Q: The target is a ParB/Sulfiredoxin domain-containing protein from Halococcus.

Target sequence: MLFNDRIKDDETVESISREEMLRHWLEKEVHENDGDDLAVDAIEDEDRLLDELIDRKPIAESIFADSDLRWHHLDLQEDELEALHTIKGESGEDWRAITEENTIASIADHIHEADDLAELDTPKDLEQVVDFASKFPDDIEMEELIAVEETDEDAYLADGNHRAVAIALHRRDGGDYPEQEAYVGASADQLGS

Starting minibinder: RIWRYAFYMNEGRRFQQLLDYLEDYGLKSVEATLYYYPEDGDDELKSEDVYLDWYIDKDGALVLSAETEHRVKRVEVYYLDGGVERKLQFNNNN

The predicted pose of the binder on its target:
């Protein structure tokens, strides 16, 4: 379990409420969607926050509907970022086409070691990912990643896959690991173990 | 260029709502808006109203697609659920 001991033992990890997590994620999505004028701070109803989030990120329905996740805010360590899997479902298929292992580390390794990016046989715009990595951190806005670790499942990035791969590539090119913050949803059963 | 999205049943209630709308109304296509940045590097987001083709593939996914000249940033799909207007947003930036 990737985050279990860290959440239990590291006093710098901050617990956040379900409502705070929903609000943060929805605000992020609205900010990223040019022309989206939803006034998130005017929404008082947690169920409304979730509905608006699901309309923008369908994966949120499974994350918030079927799990007893506890949310945390933390500084993501390099070894934690490298061990995360890509987002589940359709949104992650282009990453999984690169490697079945589908960790951030394994994807970054394949991209870094490729003689020709076209040989990786993915619809993902890998030139864009490499370009993003080359500009990191000077021209990149800092954004929190969103990770989920459900009981007996691999930990994965629900949001921020492109950034995570870019950071891993930046490291392989000799750059420094940045201060990268994350929100982590971990199952309560796992935390009690 | 082809923009394409395969929407799976296990991605939640929105799948069944959209599929029901398409089947109940006998629709061959679904109304959507494509959002994109022009290739000339302009920072201004543009939009284009389109109709997406749809079908159910062999795995049971609702496949939505459109041919476009643009590099699509986001797609908004519009439907009715019980007479209430709803929209879904799809992007592949993750």
């Amino acid at each position: 379990m990737l985050f279990n001991d860290r959440i239990k033992d590291d006093e710098t990890v901050e617990s956040i409420s379900r409502e705070e997590m929903l609000r943060h994620w929805l605000e992020k999505e609205v900010h990223e969607n040019d022309g989206d004028d939803l006034a998130v701070d005017a929404i008082e109803d947690e169920d409304r926050l979730l509905d608006e989030l699901i309309d923008r990120k369908p994966i949120a329905e499974s994350i918030f509907a079927d799990s007893d996740l506890r949310w945390h805010h933390l500084d993501l360590q390099e070894d934690e970022l490298e061990a995360l899997h890509t987002i589940k479902g359709e949104s992650g298929e282009d990453w999984r086409a690169i490697t079945e292992e589908n960790t951030i580390a394994s994807i970054a390794d394949h991209i870094h070691e490729a003689d020709d990016l076209a040989e990786l046989d993915t619809p993902k715009d890998l030139e864009q990912v490499v370009d993003f990595a080359s500009k990191f951190p000077d021209d990149i806005e800092m954004e929190e990643l969103i990770a989920v670790e459900e009981t007996d499942e691999d930990a994965y990035l629900a949001d921020g896959n492109h950034r995570a791969v870019a950071i891993a590539l930046h490291r392989r090119d000799g750059g420094d690991y940045p201060e990268q913050e994350a929100y982590v949803g971990a199952s309560a059963d796992q935390l009690g173990s | 260029r082809i923009w394409r999205y395969a929407f799976y049943m296990n991605e939640g209630r929105r799948f069944q709502q959209l599929l029901d709308y398409l089947e109940d109304y006998g629709l061959k296509s679904v109304e959507a808006t494509l959002y994109y940045y022009p290739e000339d590097g302009d920072d201004e987001l543009k939009s284009e109203d389109v109709y997406l083709d749809w079908y159910i593939d062999k795995d049971g996914a609702l496949v939505l697609s459109a041919e476009t000249e643009h590099r699509v940033k986001r797609v908004e799909v519009y439907y009715l659920d019980g007479g209430v207007e709803r929209k879904l947003q799809f992007n592949n930036n993750n």

A: All structures and binding changes here come from a model's predictions for each variant, not from measurements.

Q: How does the K87→Y/Q89→H/N94→E variant bind compared with the starting design?

A: It is predicted to bind more weakly. Originally, binder Q89 hydrogen-bonds to target N33 and D55, while K87 only grazes D55. The binder's last residue, N94, makes a web of hydrogen bonds with target A158 through N161. Glutamate there might be repelled by target D159, but the variant has no reliable pose, and no change can be blamed alone.

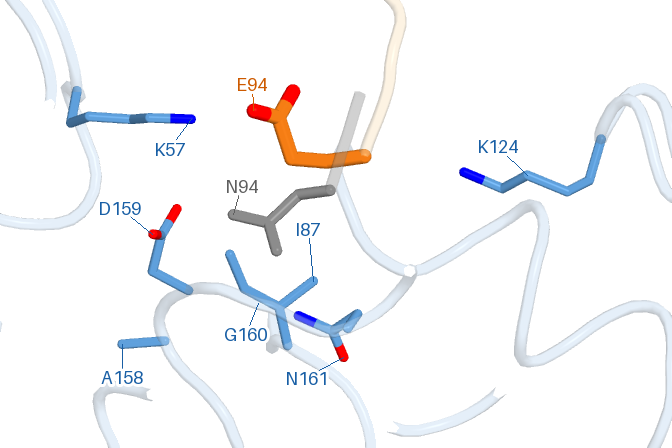
N94→E overlaid on the earlier pose near target K124, D159 and N161, with the old side chain gray, the new one orange and target residues blue. These views use one predicted model apiece and draw its polar contacts as dashes; a bond that most other predictions lack is treated as absent in the text.

Q: Does the R14→T variant lose affinity?

A: Yes, predicted affinity falls. R14, in the binder's first helix, forms salt bridges with target D51 and D55 and rests against I54. With threonine, the model cannot place the binder confidently. A short, neutral side chain probably cannot satisfy this acidic helix.

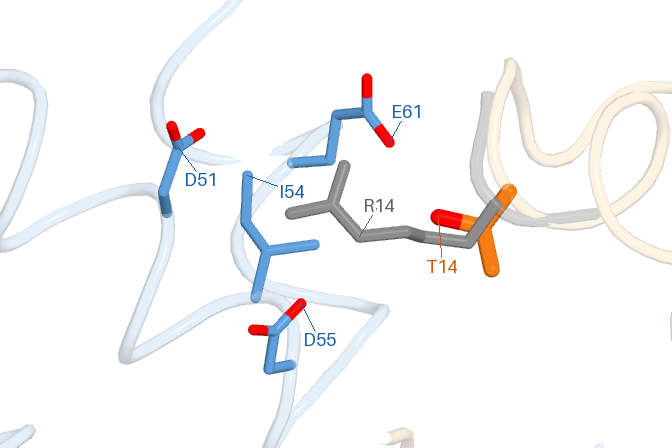
R14→T overlaid on the earlier pose, with target D51, I54, D55 and E61.

Q: Does A6→M/R14→G/R71→D give better affinity than the starting design has?

A: No, poorer predicted affinity, with an uncertain pose. Glycine removes the R14 side chain again, and aspartate puts a negative charge where binder R71 pairs with target D125. Binder A6 only brushes target E90. Losing salt bridges is a plausible cause, though the changes are not separated.

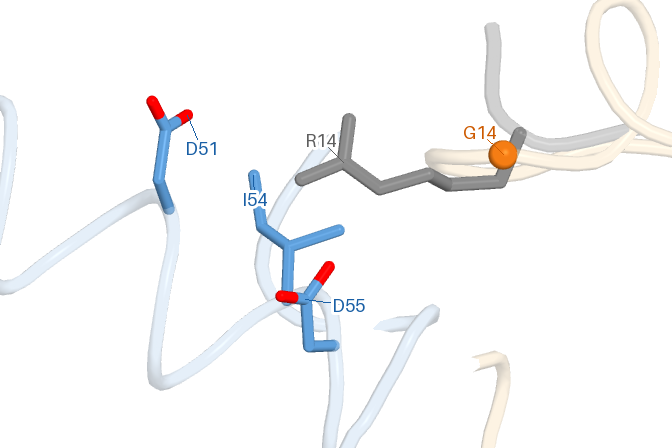
R14→G overlaid on the earlier pose, with target D51, I54 and D55.

Q: Does N10→Y/E11→D/Q17→E leave binding intact?

A: Yes, and it improves predicted binding, so this becomes the parent, the design that further changes build on. Binder loop residue N10 has no lasting contact, whereas tyrosine lies against target G89, where the lack of a side chain may leave room for a ring. Binder position 11 trades faint contacts with target P58 and E90 for one with E61, and helix position 17 stays off the interface.

Elsewhere, binder F90 settles against target P58, while binder L45 and R74 let go of target D34 and R74 gains a hydrogen bond to N33. The new packing may explain the gain, but tyrosine cannot be credited alone.

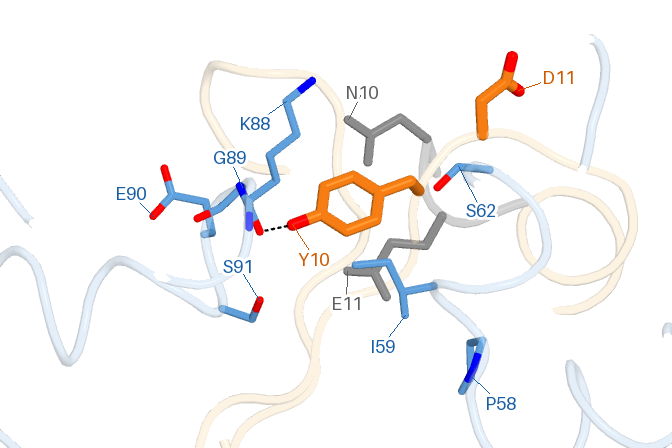
N10→Y/E11→D, with target residues including P58, G89 and E90.

Q: Does the binder bind better with K73→E?

A: Yes, better in the model, and the change is kept. K73, on the binder's fifth strand, skims target E32, while glutamate has no stable contact. The contacts do not explain the gain.

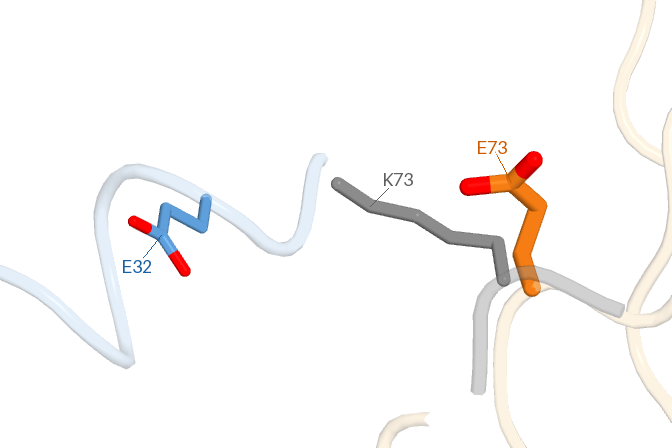
K73→E, with target E32.

Q: If we swap in G12→S, does the binder hold on any differently?

A: Yes, it is predicted to hold on better, and this becomes the parent. G12, in the loop before the binder's first helix, hardly reaches target E61. Serine sits against that glutamate and hydrogen-bonds to it, suggesting that a small donor suits this spot. The gain comes despite the loss of binder R74's hydrogen bond to target N33.

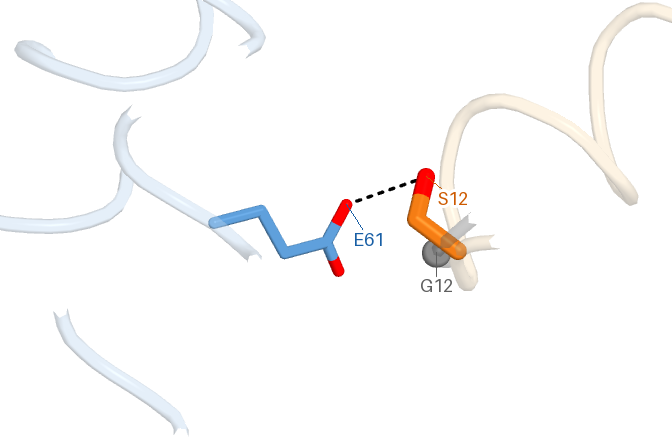
G12→S, with target E61.

Q: How does S29→T/P38→D/H70→Y bind compared with the parent?

A: It is predicted to bind far more weakly. Binder position 29 is on the second strand and the other two are in loops, with no steady reach to the target before or after. Binder N94 loses a backbone hydrogen bond to target S91, but the contacts offer little explanation for so large a drop.

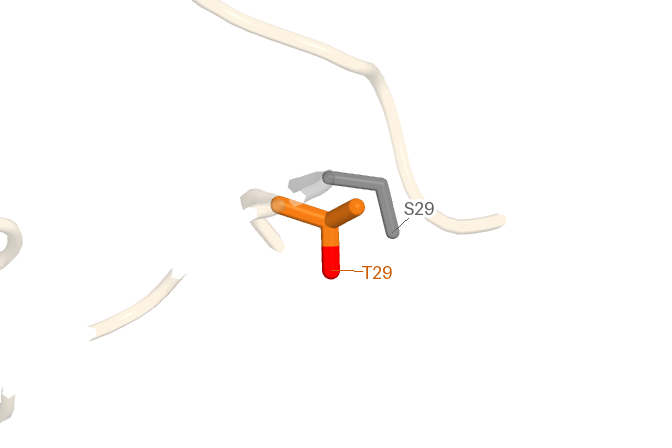
S29→T, with no target residue close enough to draw.

Q: Does the N91→D variant lose affinity?

A: Yes, the computed loss is large. N91, on the binder's sixth strand, makes a backbone hydrogen bond to target S91. Aspartate instead forms a salt bridge with target K57, but also sits close to target E29, E32 and D159. Since the two side chains are nearly the same size, repulsion from this acidic cluster is the likely cause.

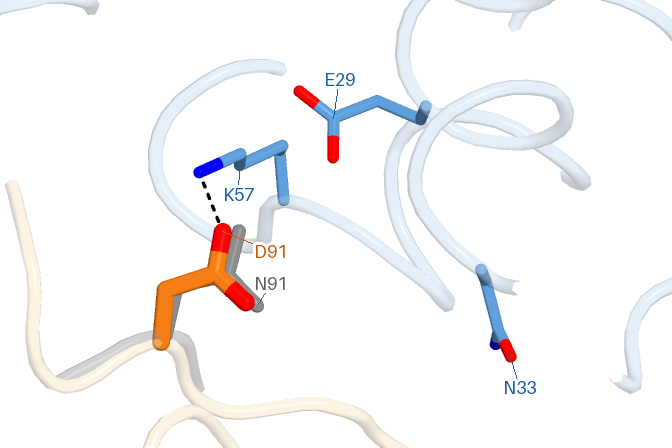
N91→D, with target E29, N33 and K57.

Q: Does E76→D give better affinity than the parent has?

A: No, poorer affinity is expected. Neither acid, on the binder's fifth strand, keeps contact with the target. Other contacts shift: binder W3 moves from target D125 to P123, and binder N94 loses its backbone bond to target S91. The shorter side chain may act indirectly, as aspartate generally suits strands less well.

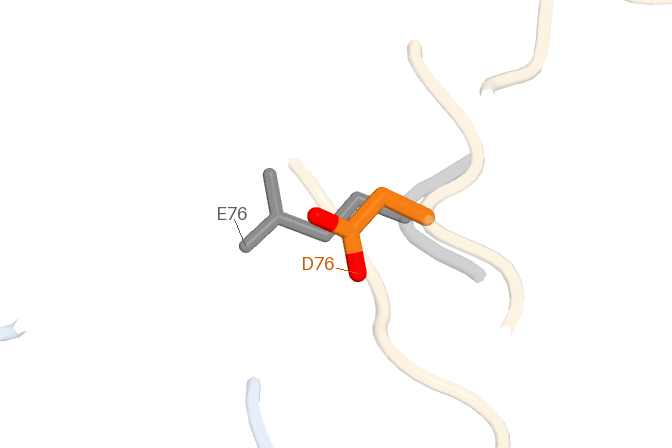
E76→D, with no target residue near enough to show.

Q: Does E48→L leave binding intact?

A: No, it impairs predicted binding. Position 48, on the binder's third strand, is off the interface with either residue. The variant even adds contacts elsewhere, including binder L88 against target D55, so the contacts do not account for the loss.

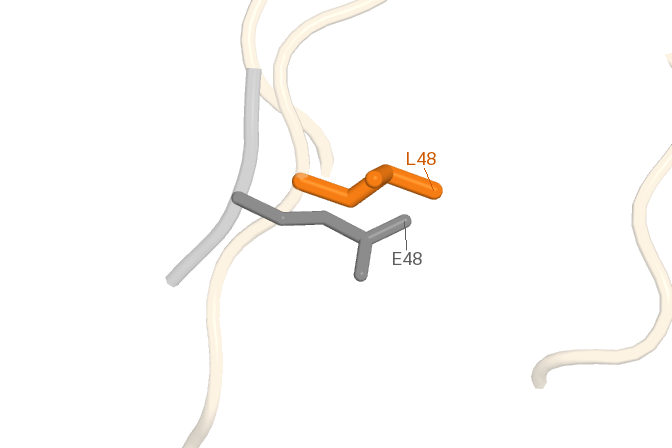
E48→L, with no target residue within drawing range.

Q: Does the binder bind better with N94→Q?

A: No, far worse in the model. In the parent, N94 hydrogen-bonds to the backbone of target A158, G160 and N161, while its own backbone bonds to target S91, W95 and K124. Glutamine has only backbone-mediated bonds to target N161 and H162, and binder R71 loses its salt bridge with target D125. The amide is the same, so the extra methylene probably spoils a close geometric fit.

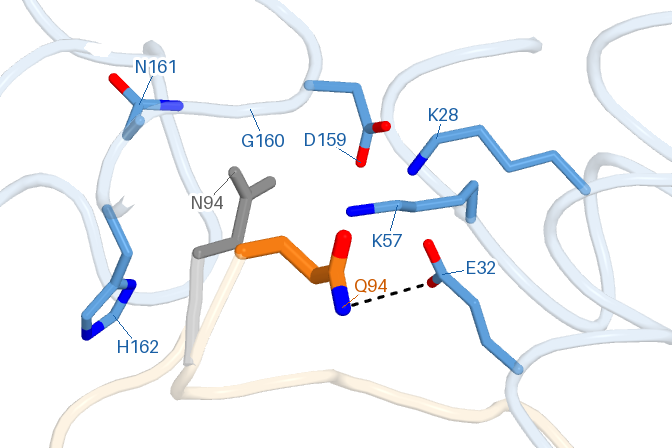
N94→Q, with target residues including D159, G160, N161 and H162.

Q: If we swap in A6→R/F7→Q/N92→Q, does the binder hold on any differently?

A: Yes, its predicted hold is much weaker, and no dependable pose emerges. On the parent's first strand, F7 lies against target E90 and S91, which A6 touches lightly. Binder N92, in the tail, grazes target S91 and K124. Losing the ring or crowding position 6 could each hurt, but their shares are unknown.

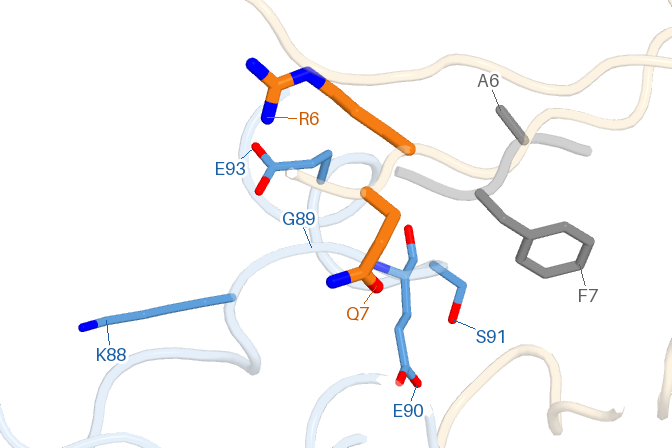
A6→R/F7→Q overlaid on the earlier pose, with target K88, G89, E90, S91 and E93.

Q: How does Y10→L/R14→Y/R74→K bind compared with the parent?

A: It is predicted to bind far more weakly, in a different pose. In the parent, Y10 meets target G89 and hydrogen-bonds to E93, R14 engages target I54, D55 and E61, and R74 leans on target N33. None of the replacements keeps a stable contact. Losing R14's charge fits the earlier threonine result, though the other changes may contribute.

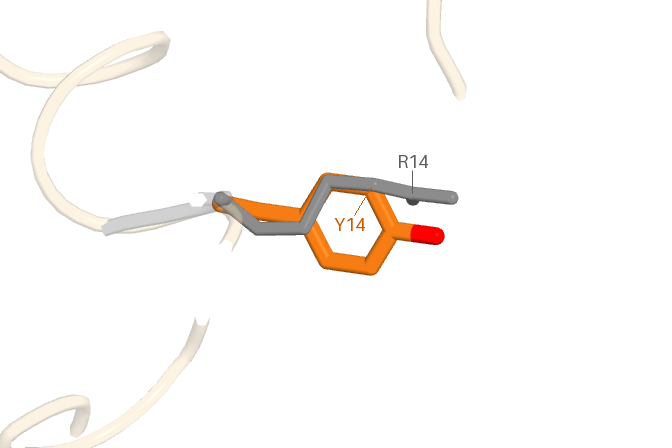
R14→Y with the old binder overlaid on the new pose and no target residue close enough to draw.

Q: Does the A6→K variant lose affinity?

A: Yes, predicted affinity drops sharply. Binder A6 only brushes target E90 and S91, and with lysine the binder has no convincing placement. A positive charge near E90 might look attractive, yet both variants with a long, basic residue here fare badly. The position may need to stay small, for either the fold or the interface.

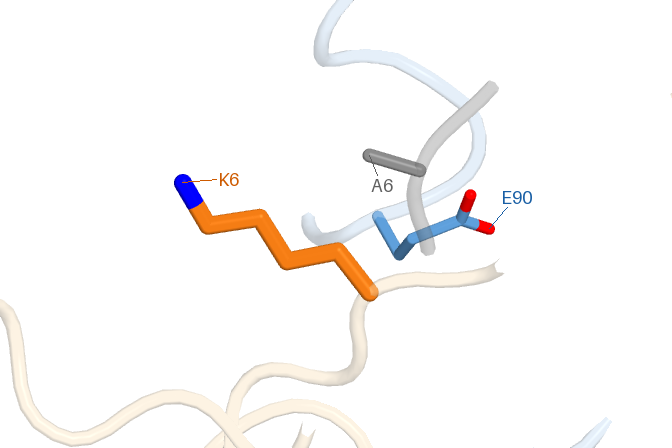
A6→K, with target E90.

Q: Does R4→E give better affinity than the parent has?

A: No, much poorer computed affinity. R4, on the binder's first strand, makes only glancing contact with target P123, and the variant's pose is uncertain. That contact explains little. Reversing the charge near an acidic target may matter, although K73→E shows that such a reversal can be favored elsewhere.

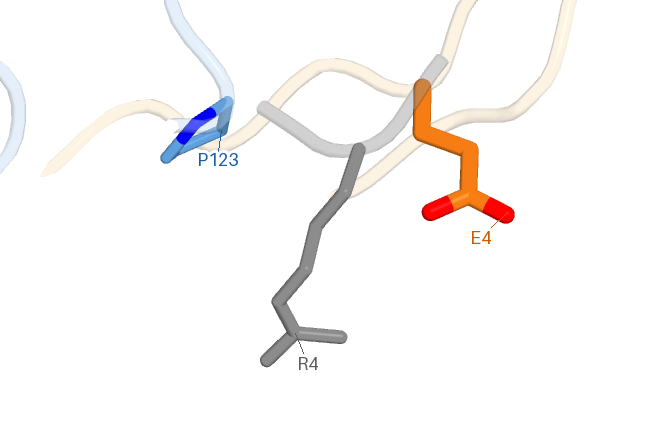
R4→E, with target P123.

Q: Does R74→N leave binding intact?

A: No, it severely impairs predicted binding. R74 reaches from the binder's fifth strand to lie against target N33, and with asparagine the model finds no trustworthy pose. The shorter side chain may fail to span that gap, or may support the strand less well.

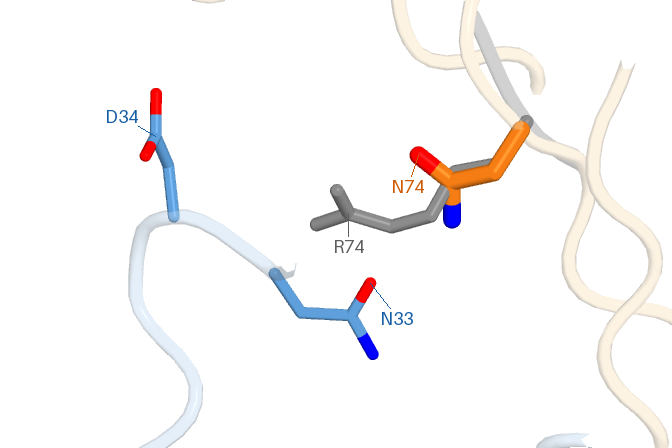
R74→N overlaid on the earlier pose, with target N33 and D34.

Q: Which design comes out best overall?

A: The parent carrying N10→Y/E11→D/G12→S/Q17→E/K73→E. It is predicted to bind far better than the start, with a confidently modelled interface.

Final sequence: RIWRYAFYMYDSRRFQELLDYLEDYGLKSVEATLYYYPEDGDDELKSEDVYLDWYIDKDGALVLSAETEHRVERVEVYYLDGGVERKLQFNNNN

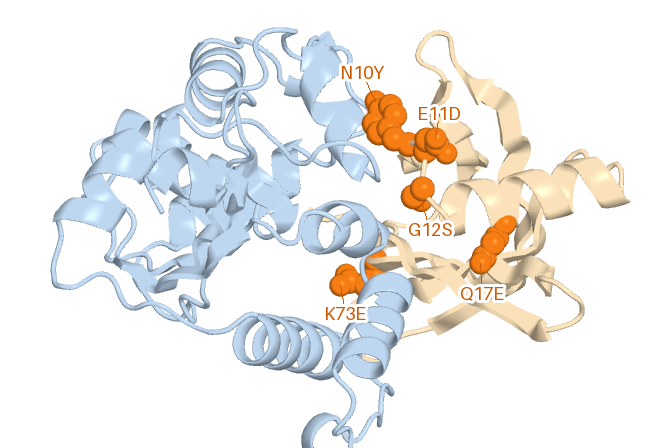
The whole final complex, with the target pale blue, the binder pale orange and side chains that differ from the start as orange spheres.

Q: What does this target want from a binder?

A: The predictions favor positive charge and hydrogen-bond donors facing target D51, D55 and E61, supplied by binder R13, R14 and S12. They favor aromatic rings along target G89 to E93, from binder F7, Y8 and Y10, though none is changed alone. At the binder's tail they favor asparagine, with N94 fitting target A158 to N161 and N91 staying neutral near an acidic cluster. Binder R74 supplies a long side chain against target N33. Binder Q89 on target N33 and D55, F90 on target P58, and W3 and R71 on target D125 round out the modelled interface.

The predictions argue against acids at binder positions 4 and 91, long basic residues at 6, shortening the arginines at 14 and 74, and lengthening 94. They also favor glutamate at binder positions 48, 73 and 76, so a residue without steady target contact is not necessarily free to change.